The target is guanylate kinase.

Target sequence: MVSATISHDNLIVVISGPSGSGKSTVAKKVCEADETLRLSISATTRNPRRGEVDGVDYHFLTHEQFQNKIEQGAFLEWAEYGDNSYGTLKSEITASCQEGKDTILEIEVNGALQVREQDLSPARSVLIFLIPASSSHLKKRLRKRNTESKQQLSQRLEIAKAEISKIDEYDYCVINAENEIEQTVSQIQTIVVAERLRVNPIRISAVAEAFSIQNKD

Starting nanobody binder, numbered sequentially along its chain: EVQLLESGGGEVQPGGSLRLSCAASGFTFSRSMLSWYRQAPGKQREWVSVIYSTGSAFYAESVKGRFTISRDNAKNTLYLQMSSLRAEDTAVYYCAKSRDYSPEDPSPYWGQGTLVTVKP

Predicted starting complex, target first:
């Protein structure tokens, strides 16, 4: 009899999408609903904003600390945005693995594309593109802070639309409709469950052992 | 000390081609998002294209299929290959480093611009 608890690859579930798609909120709620998932905390060189907590919102590093980690090969992905750098530490993935959990990685489109290009063995990535229901919803979310000029808002909206036009670079697309966050979270949980059932070397070996089958490799 | 220097502008007839260059220094070029913007006389500056550190490129609808953004990380140079040029492409073209990560981040760094004129 095959055990109901067959081991699986460690998943890195990437939640990405344009600015204004609600990635951060969705990622937090997915992890709140599922204790088998751990949210990765990004590193940055920018100073904390009011209300942000080191080790919770970001790992806030100095530029020197960030550079040292680059030299040590400590980043899974990183990039410069304005005068600051943002990245994902490999130790965040290791921490999830040590807890027997899969990783939720909430990052920008550029970072998601970097992750897609990597050999993550024994872990693997699943790329989820999160979009708002419409152009008007996107604009409303981008405008929420009321700190941008009209020009800045228009540029962000146009770039976001261009990013959406390349959705075929992702494994899944999930619509984060206004006031439908429970459905959004449920869809992401469904993706995670499905990906854990995917046929992979670990599952092949477990089945072969349970049925006394010799693997042909 | 971010420095961006555009070149390659000039006059061209409709349907013609031009290649713009942007020499960059003072930052980690290979790990930055790089963009082209343009400003036509009497109009606001508008986004044209962005290339991510992975080489993935995105375009404004008005230039899609006619313009190609590219980067040479070894030379710290950003390019814009423009073809099938139209009168409405007449503008000063600017190279820019990174778009904002969030609304509170500083504006992108800009170059001085290079003029492209498409004559009838």

All structures and binding outcomes here are computed predictions, not measurements.

## Round 1: CDR2

What happens if the binder's CDR2 changes Tyr52 to Asp, Ser53 to Thr and Ala57 to Asp? Tyr52 rests against target Val109 and Asn110 and hydrogen-bonds to Glu163. Ser53 hydrogen-bonds to target Asn110 and Gln114, and the Ala57 backbone to Lys166.

Result: Predicted affinity decreases sharply, and the binder cannot be placed reliably. Losing the aromatic ring may contribute, though no edit is isolated. The starting sequence remains the working design.

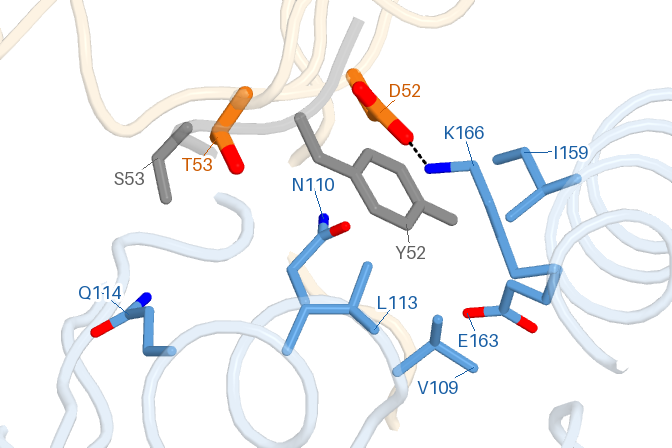
Tyr52 to Asp and Ser53 to Thr, with old side chains gray, new ones orange, and target residues including Asn110 and Glu163 blue. These views use one predicted model apiece and draw its polar contacts as dashes; only those that persist from model to model count as bonds in the text.

## Round 2: Two rings and an acid

How does the binder fare with Phe58 to His, Asp105 to Glu and Tyr109 to Phe? Phe58 lies against target Ala162, Glu163 and Lys166, Tyr109 hydrogen-bonds to target Asp83, and Asp105 has no lasting contact.

Result: Computed binding goes down steeply, with no dependable pose. A more polar ring at 58 or the missing hydroxyl at 109 could be responsible.

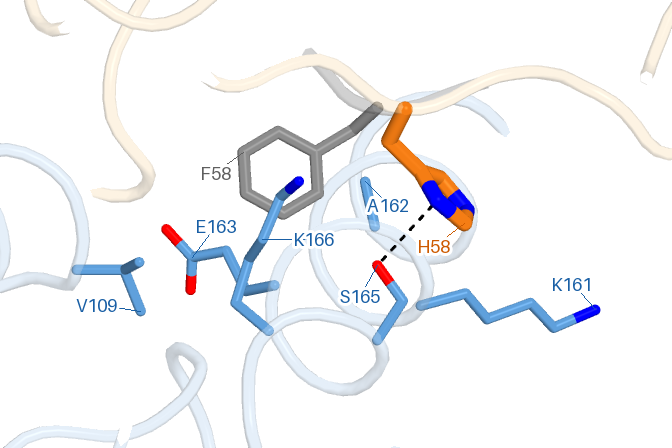
Phe58 to His beside target Ala162, Glu163 and Lys166.

## Round 3: Positions 52, 98 and 99

What about Tyr52 to Ser, Ser98 to Asn and Arg99 to Glu? Tyr52 meets target Val109, Asn110 and Glu163, Ser98 grazes Gly82, and Arg99 has no regular partner.

Result: There is a large decrease in predicted affinity, and the new contacts are uncertain. Serine may be too short to replace tyrosine's packing.

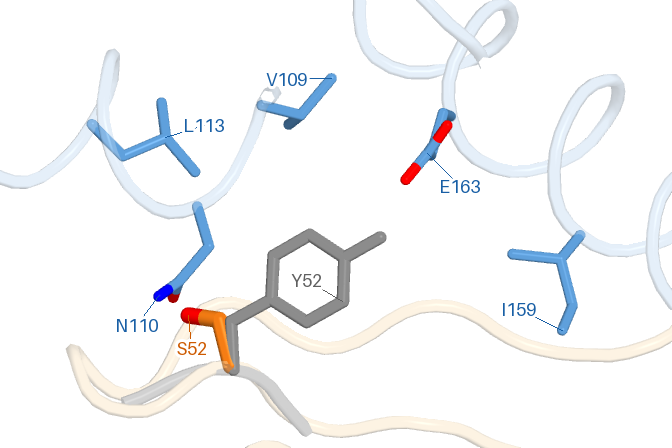
Tyr52 to Ser, overlaid on the earlier pose near target Val109, Asn110 and Glu163.

## Round 4: A CDR3 proline

Does Pro108 to Tyr matter, when this binder proline makes no consistent contact with the target?

Result: Predicted affinity decreases greatly, and no clear pose emerges. The contacts do not explain this, but proline's rigid backbone may help shape CDR3.

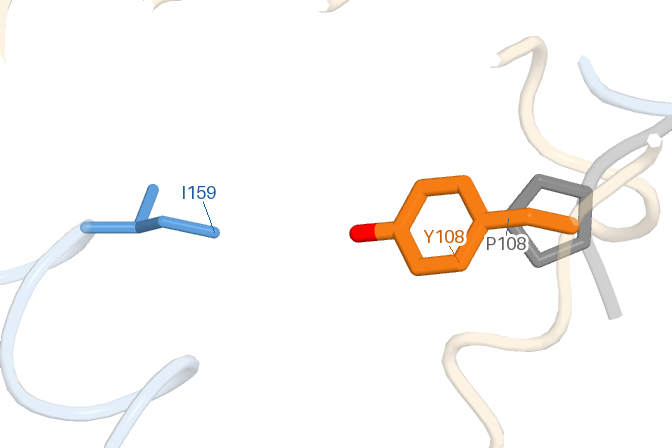
Pro108 to Tyr near target Ile159.

## Round 5: A charge reversal

What does Asp100 to Arg do at a CDR3 position with no steady target partner?

Result: Computed binding goes down, leaving the binder's placement unsettled. No lost contact accounts for it, though a longer, positive side chain might disturb the loop.

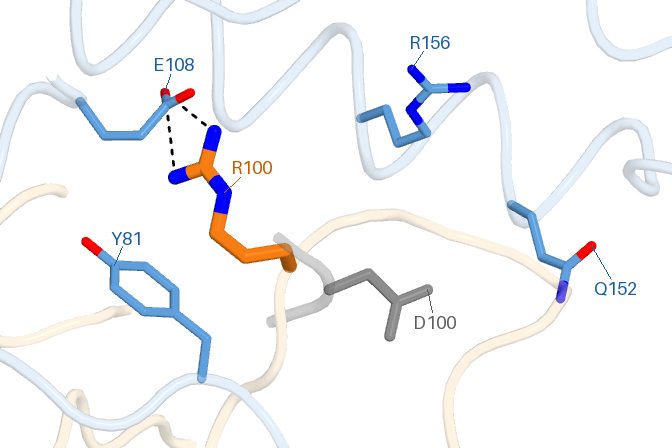
Asp100 to Arg near target Tyr81, Glu108 and Arg156.

## Round 6: Smaller side chains

What follows from Met33 to Ala, Thr54 to Gly and Tyr101 to Gly? Met33 sits against target Tyr81 and Asn110, Thr54 against Leu113, Gln114 and Glu117, and Tyr101 against Tyr81, Tyr86 and Glu108.

Result: Computed binding goes far down, without a trustworthy pose. Trimming all these side chains together probably removes too much packing, but their separate effects are unknown.

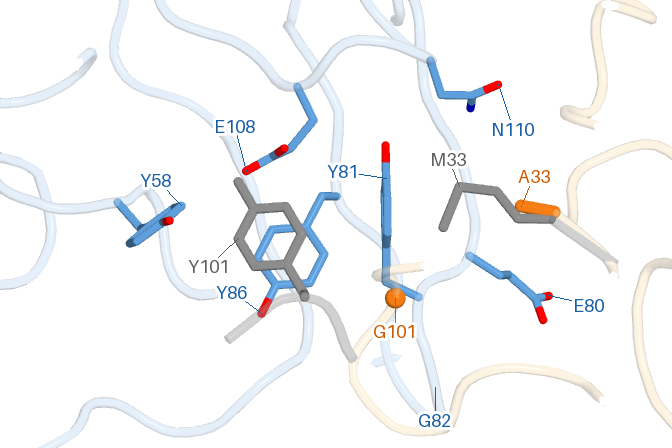
Tyr101 to Gly and Met33 to Ala, overlaid on the earlier pose near target Tyr81, Tyr86 and Asn110.

## Round 7: Three serines

What is the effect of Ser32 to Arg, Ser56 to Tyr and Ser102 to Met? Ser32 brushes target Glu80, Ser56 lightly meets Leu113 and Glu169, and Ser102 has no persistent contact.

Result: Predicted affinity decreases substantially, and the complex is poorly defined. The larger side chains may crowd the interface.

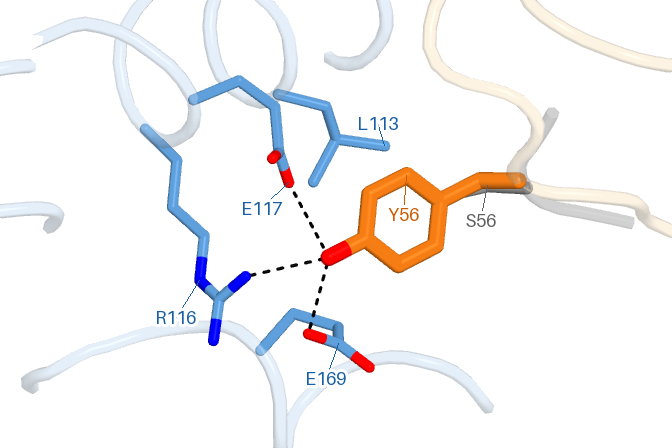
Ser56 to Tyr beside target Leu113 and Glu169.

## Round 8: CDR2 tyrosines

How do Tyr52 to Met, Ser56 to Tyr and Tyr59 to Leu fare? Tyr52 engages target Val109, Asn110 and Glu163, while Ser56 only skims Leu113 and Glu169, and Tyr59 just reaches Ala162.

Result: Computed binding goes down heavily, and no new contacts can be assigned. Methionine lacks tyrosine's ring and hydroxyl, and bulk at 56 may add to the cost.

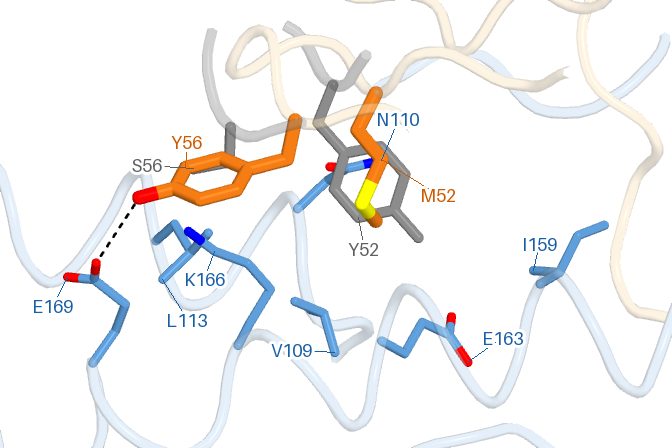
Tyr52 to Met and Ser56 to Tyr near target Asn110, Leu113 and Glu163.

## Round 9: Positions 54, 56 and 99

What if the binder takes Thr54 to Gly, Ser56 to Ile and Arg99 to Lys? Thr54 leans on target Leu113, Gln114 and Glu117, Ser56 grazes Leu113 and Glu169, and Arg99 holds no lasting contact.

Result: Predicted affinity decreases sharply, with the pose left in doubt. Lost threonine packing or a nonpolar group near target Glu169 could explain it.

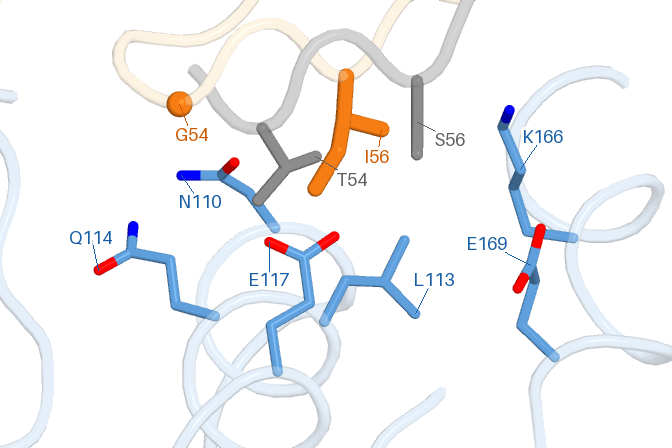
Thr54 to Gly and Ser56 to Ile near target Leu113, Gln114 and Glu169.

## Round 10: Two charges and a proline

What comes of Tyr52 to Asp, Thr54 to Arg and Asp105 to Pro? Tyr52 contacts target Val109, Asn110 and Glu163, Thr54 contacts Leu113, Gln114 and Glu117, and Asp105 has no regular partner.

Result: Computed binding goes down greatly, and no reliable placement emerges. Charges may suit this partly nonpolar patch poorly. The working design is still the starting sequence.

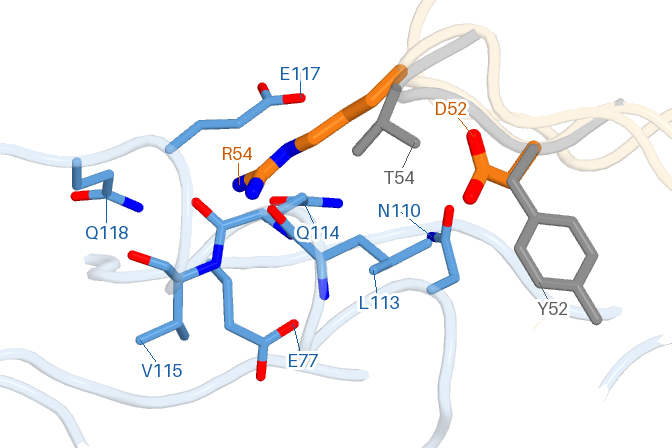
Thr54 to Arg and Tyr52 to Asp, overlaid on the earlier pose near target Asn110, Leu113 and Gln114.

## Round 11: Positions 56, 101 and 106

What about Ser56 to Asn, Tyr101 to Gly and Pro106 to Phe? Ser56 brushes target Leu113 and Glu169, Tyr101 rests on Tyr81, Tyr86 and Glu108, and Pro106 makes no consistent contact.

Result: Predicted affinity increases greatly, and all three edits enter the working design. Asn56 lies against target Leu113 and hydrogen-bonds to Glu169. Gly101 has no lasting contact, Phe106 grazes target Gly82 and Asp83, and binder Glu61 gains a backbone hydrogen bond to target Glu158. Asparagine's longer polar reach may help, as may a more flexible CDR3, but no edit can take sole credit.

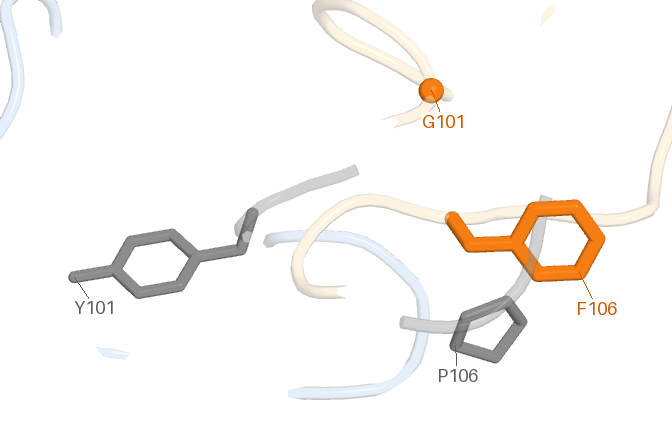
Tyr101 to Gly and Pro106 to Phe, with the old binder overlaid on the new pose and no target residue close enough to draw.

## Round 12: Position 100

What does Asp100 to Arg do now that the aspartate sits against target Ile159?

Result: Computed binding goes down steeply, and the pose becomes uncertain. Arginine's length or charge probably fits poorly here. Asp100 stays.

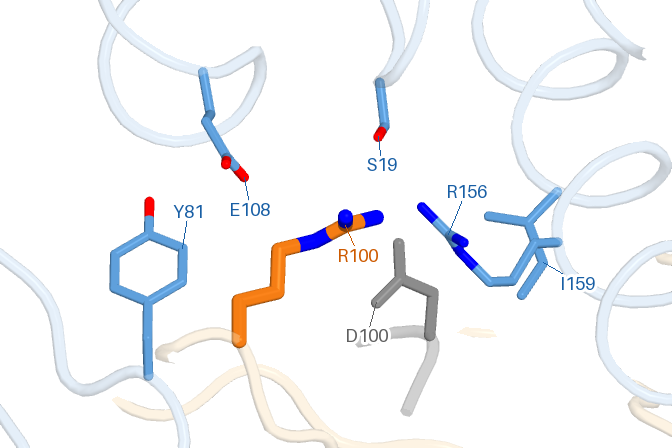
Asp100 to Arg, overlaid on the earlier pose near target Tyr81, Arg156 and Ile159.

## Round 13: A CDR2 serine

How does Ser53 to His fare? The serine's side chain hydrogen-bonds to target Asn110 and Gln114, and its backbone to Asn110.

Result: Computed binding goes up, and His53 joins the working design. The binder shifts, with His53 lying against target Trp78 and Ala79 and hydrogen-bonding to the Trp78 backbone. Binder Arg31 trades its own bond to that backbone for bonds to target Gln67 and Ser85. Binder Tyr37 gains a hydrogen bond to target Gln155, while Thr28 loses its bonds to target Glu80. Histidine probably suits this spot because its ring offers both packing and hydrogen bonding.

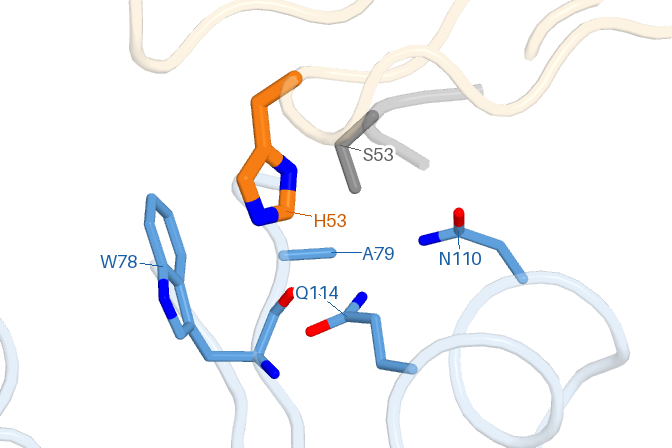
Ser53 to His near target Trp78, Ala79, Asn110 and Gln114.

## Round 14: CDR3 charges

What follows from Ser98 to Asp, Asp100 to Arg and Glu104 to Asp? Ser98 has no steady partner, and Asp100 now skims target Tyr81 and Gly82. Glu104 rests against target Arg156 and Ile159, forming a salt bridge with the arginine.

Result: Predicted affinity decreases, so the edits are dropped. Asp98 brushes target Gly82, Arg100 grazes Tyr81 and Ile159, and Asp104 keeps no lasting contact. Binder Met33 gains packing against target Tyr81, but Tyr37 and Trp47 lose interactions with target Gln155, and Pro103 with Ile159. Aspartate may be too short for the salt bridge, though Arg100 could also contribute.

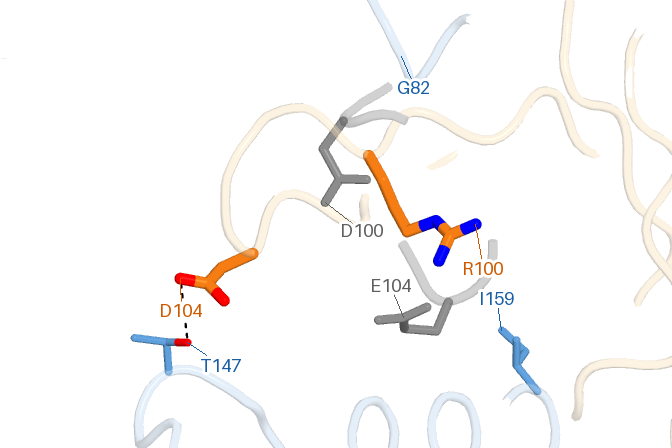
Glu104 to Asp and Asp100 to Arg near target Gly82, Thr147 and Ile159, with the old binder overlaid on the new pose.

## Round 15: Positions 58, 59 and 99

What happens with Phe58 to Ile, Tyr59 to Phe and Arg99 to Leu? Phe58 nestles against target Val109, Ala162, Glu163 and Lys166, while Tyr59 just reaches Ala162 and Arg99 brushes Gly82.

Result: Computed binding goes down, and the working design is unchanged. In a shifted pose, Ile58 keeps only target Ala162 and Lys166, Phe59 still grazes Ala162, and Leu99 meets Ile159. Binder Pro103 loses its packing there, and Tyr37 and Asn56 lose hydrogen bonds to target Gln155 and Asn110, respectively. Isoleucine may cover the site less well than a broad ring.

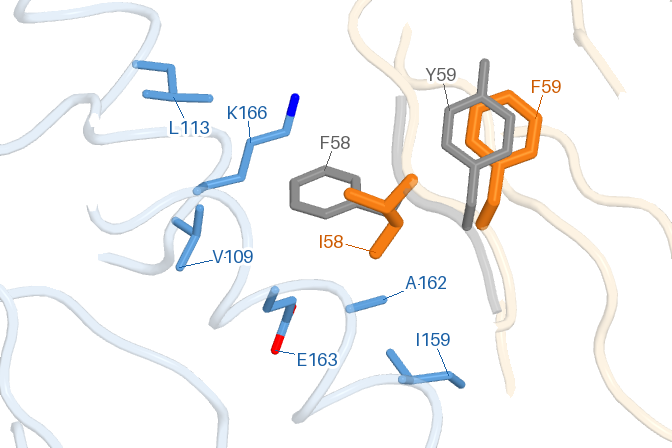
Phe58 to Ile and Tyr59 to Phe near target Val109, Ala162, Glu163 and Lys166.

## Which design comes out best?

The best design carries Ser53 to His, Ser56 to Asn, Tyr101 to Gly and Pro106 to Phe. Its predicted affinity is far above the starting design's, and its interface is modelled with confidence.

Final sequence: EVQLLESGGGEVQPGGSLRLSCAASGFTFSRSMLSWYRQAPGKQREWVSVIYHTGNAFYAESVKGRFTISRDNAKNTLYLQMSSLRAEDTAVYYCAKSRDGSPEDFSPYWGQGTLVTVKP

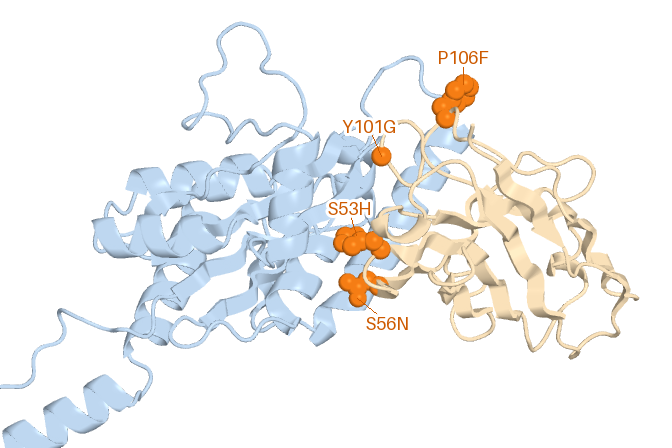
The whole final complex, with the target pale blue, the binder pale orange and side chains that differ from the start as orange spheres.

## What does this target want from a binder?

The predictions favor rings in CDR2: Tyr52 against target Asn110, His53 against Trp78 and Ala79, and Phe58 across Val109, Ala162, Glu163 and Lys166. Modest polar side chains suit binder positions 54 and 56, near target Gln114 and Leu113. Only His53 shows its benefit as a single edit.

Elsewhere, binder Arg31 pairs with target Glu80, and the long acidic Glu104 with target Arg156. The framework's Tyr37 meets target Gln155, and its Trp47 covers the target helix from Gln155 to Ala162. The binder's nonpolar Pro103 and Phe106 rest on target Ile159 and Gln152, while position 101 can do without a ring.

The predictions most directly disfavor Arg at binder position 100 and Tyr at 108. Combined edits also argue, less certainly, against replacing Tyr52, Thr54 or Phe58, placing Tyr or Ile at 56, and shortening Glu104.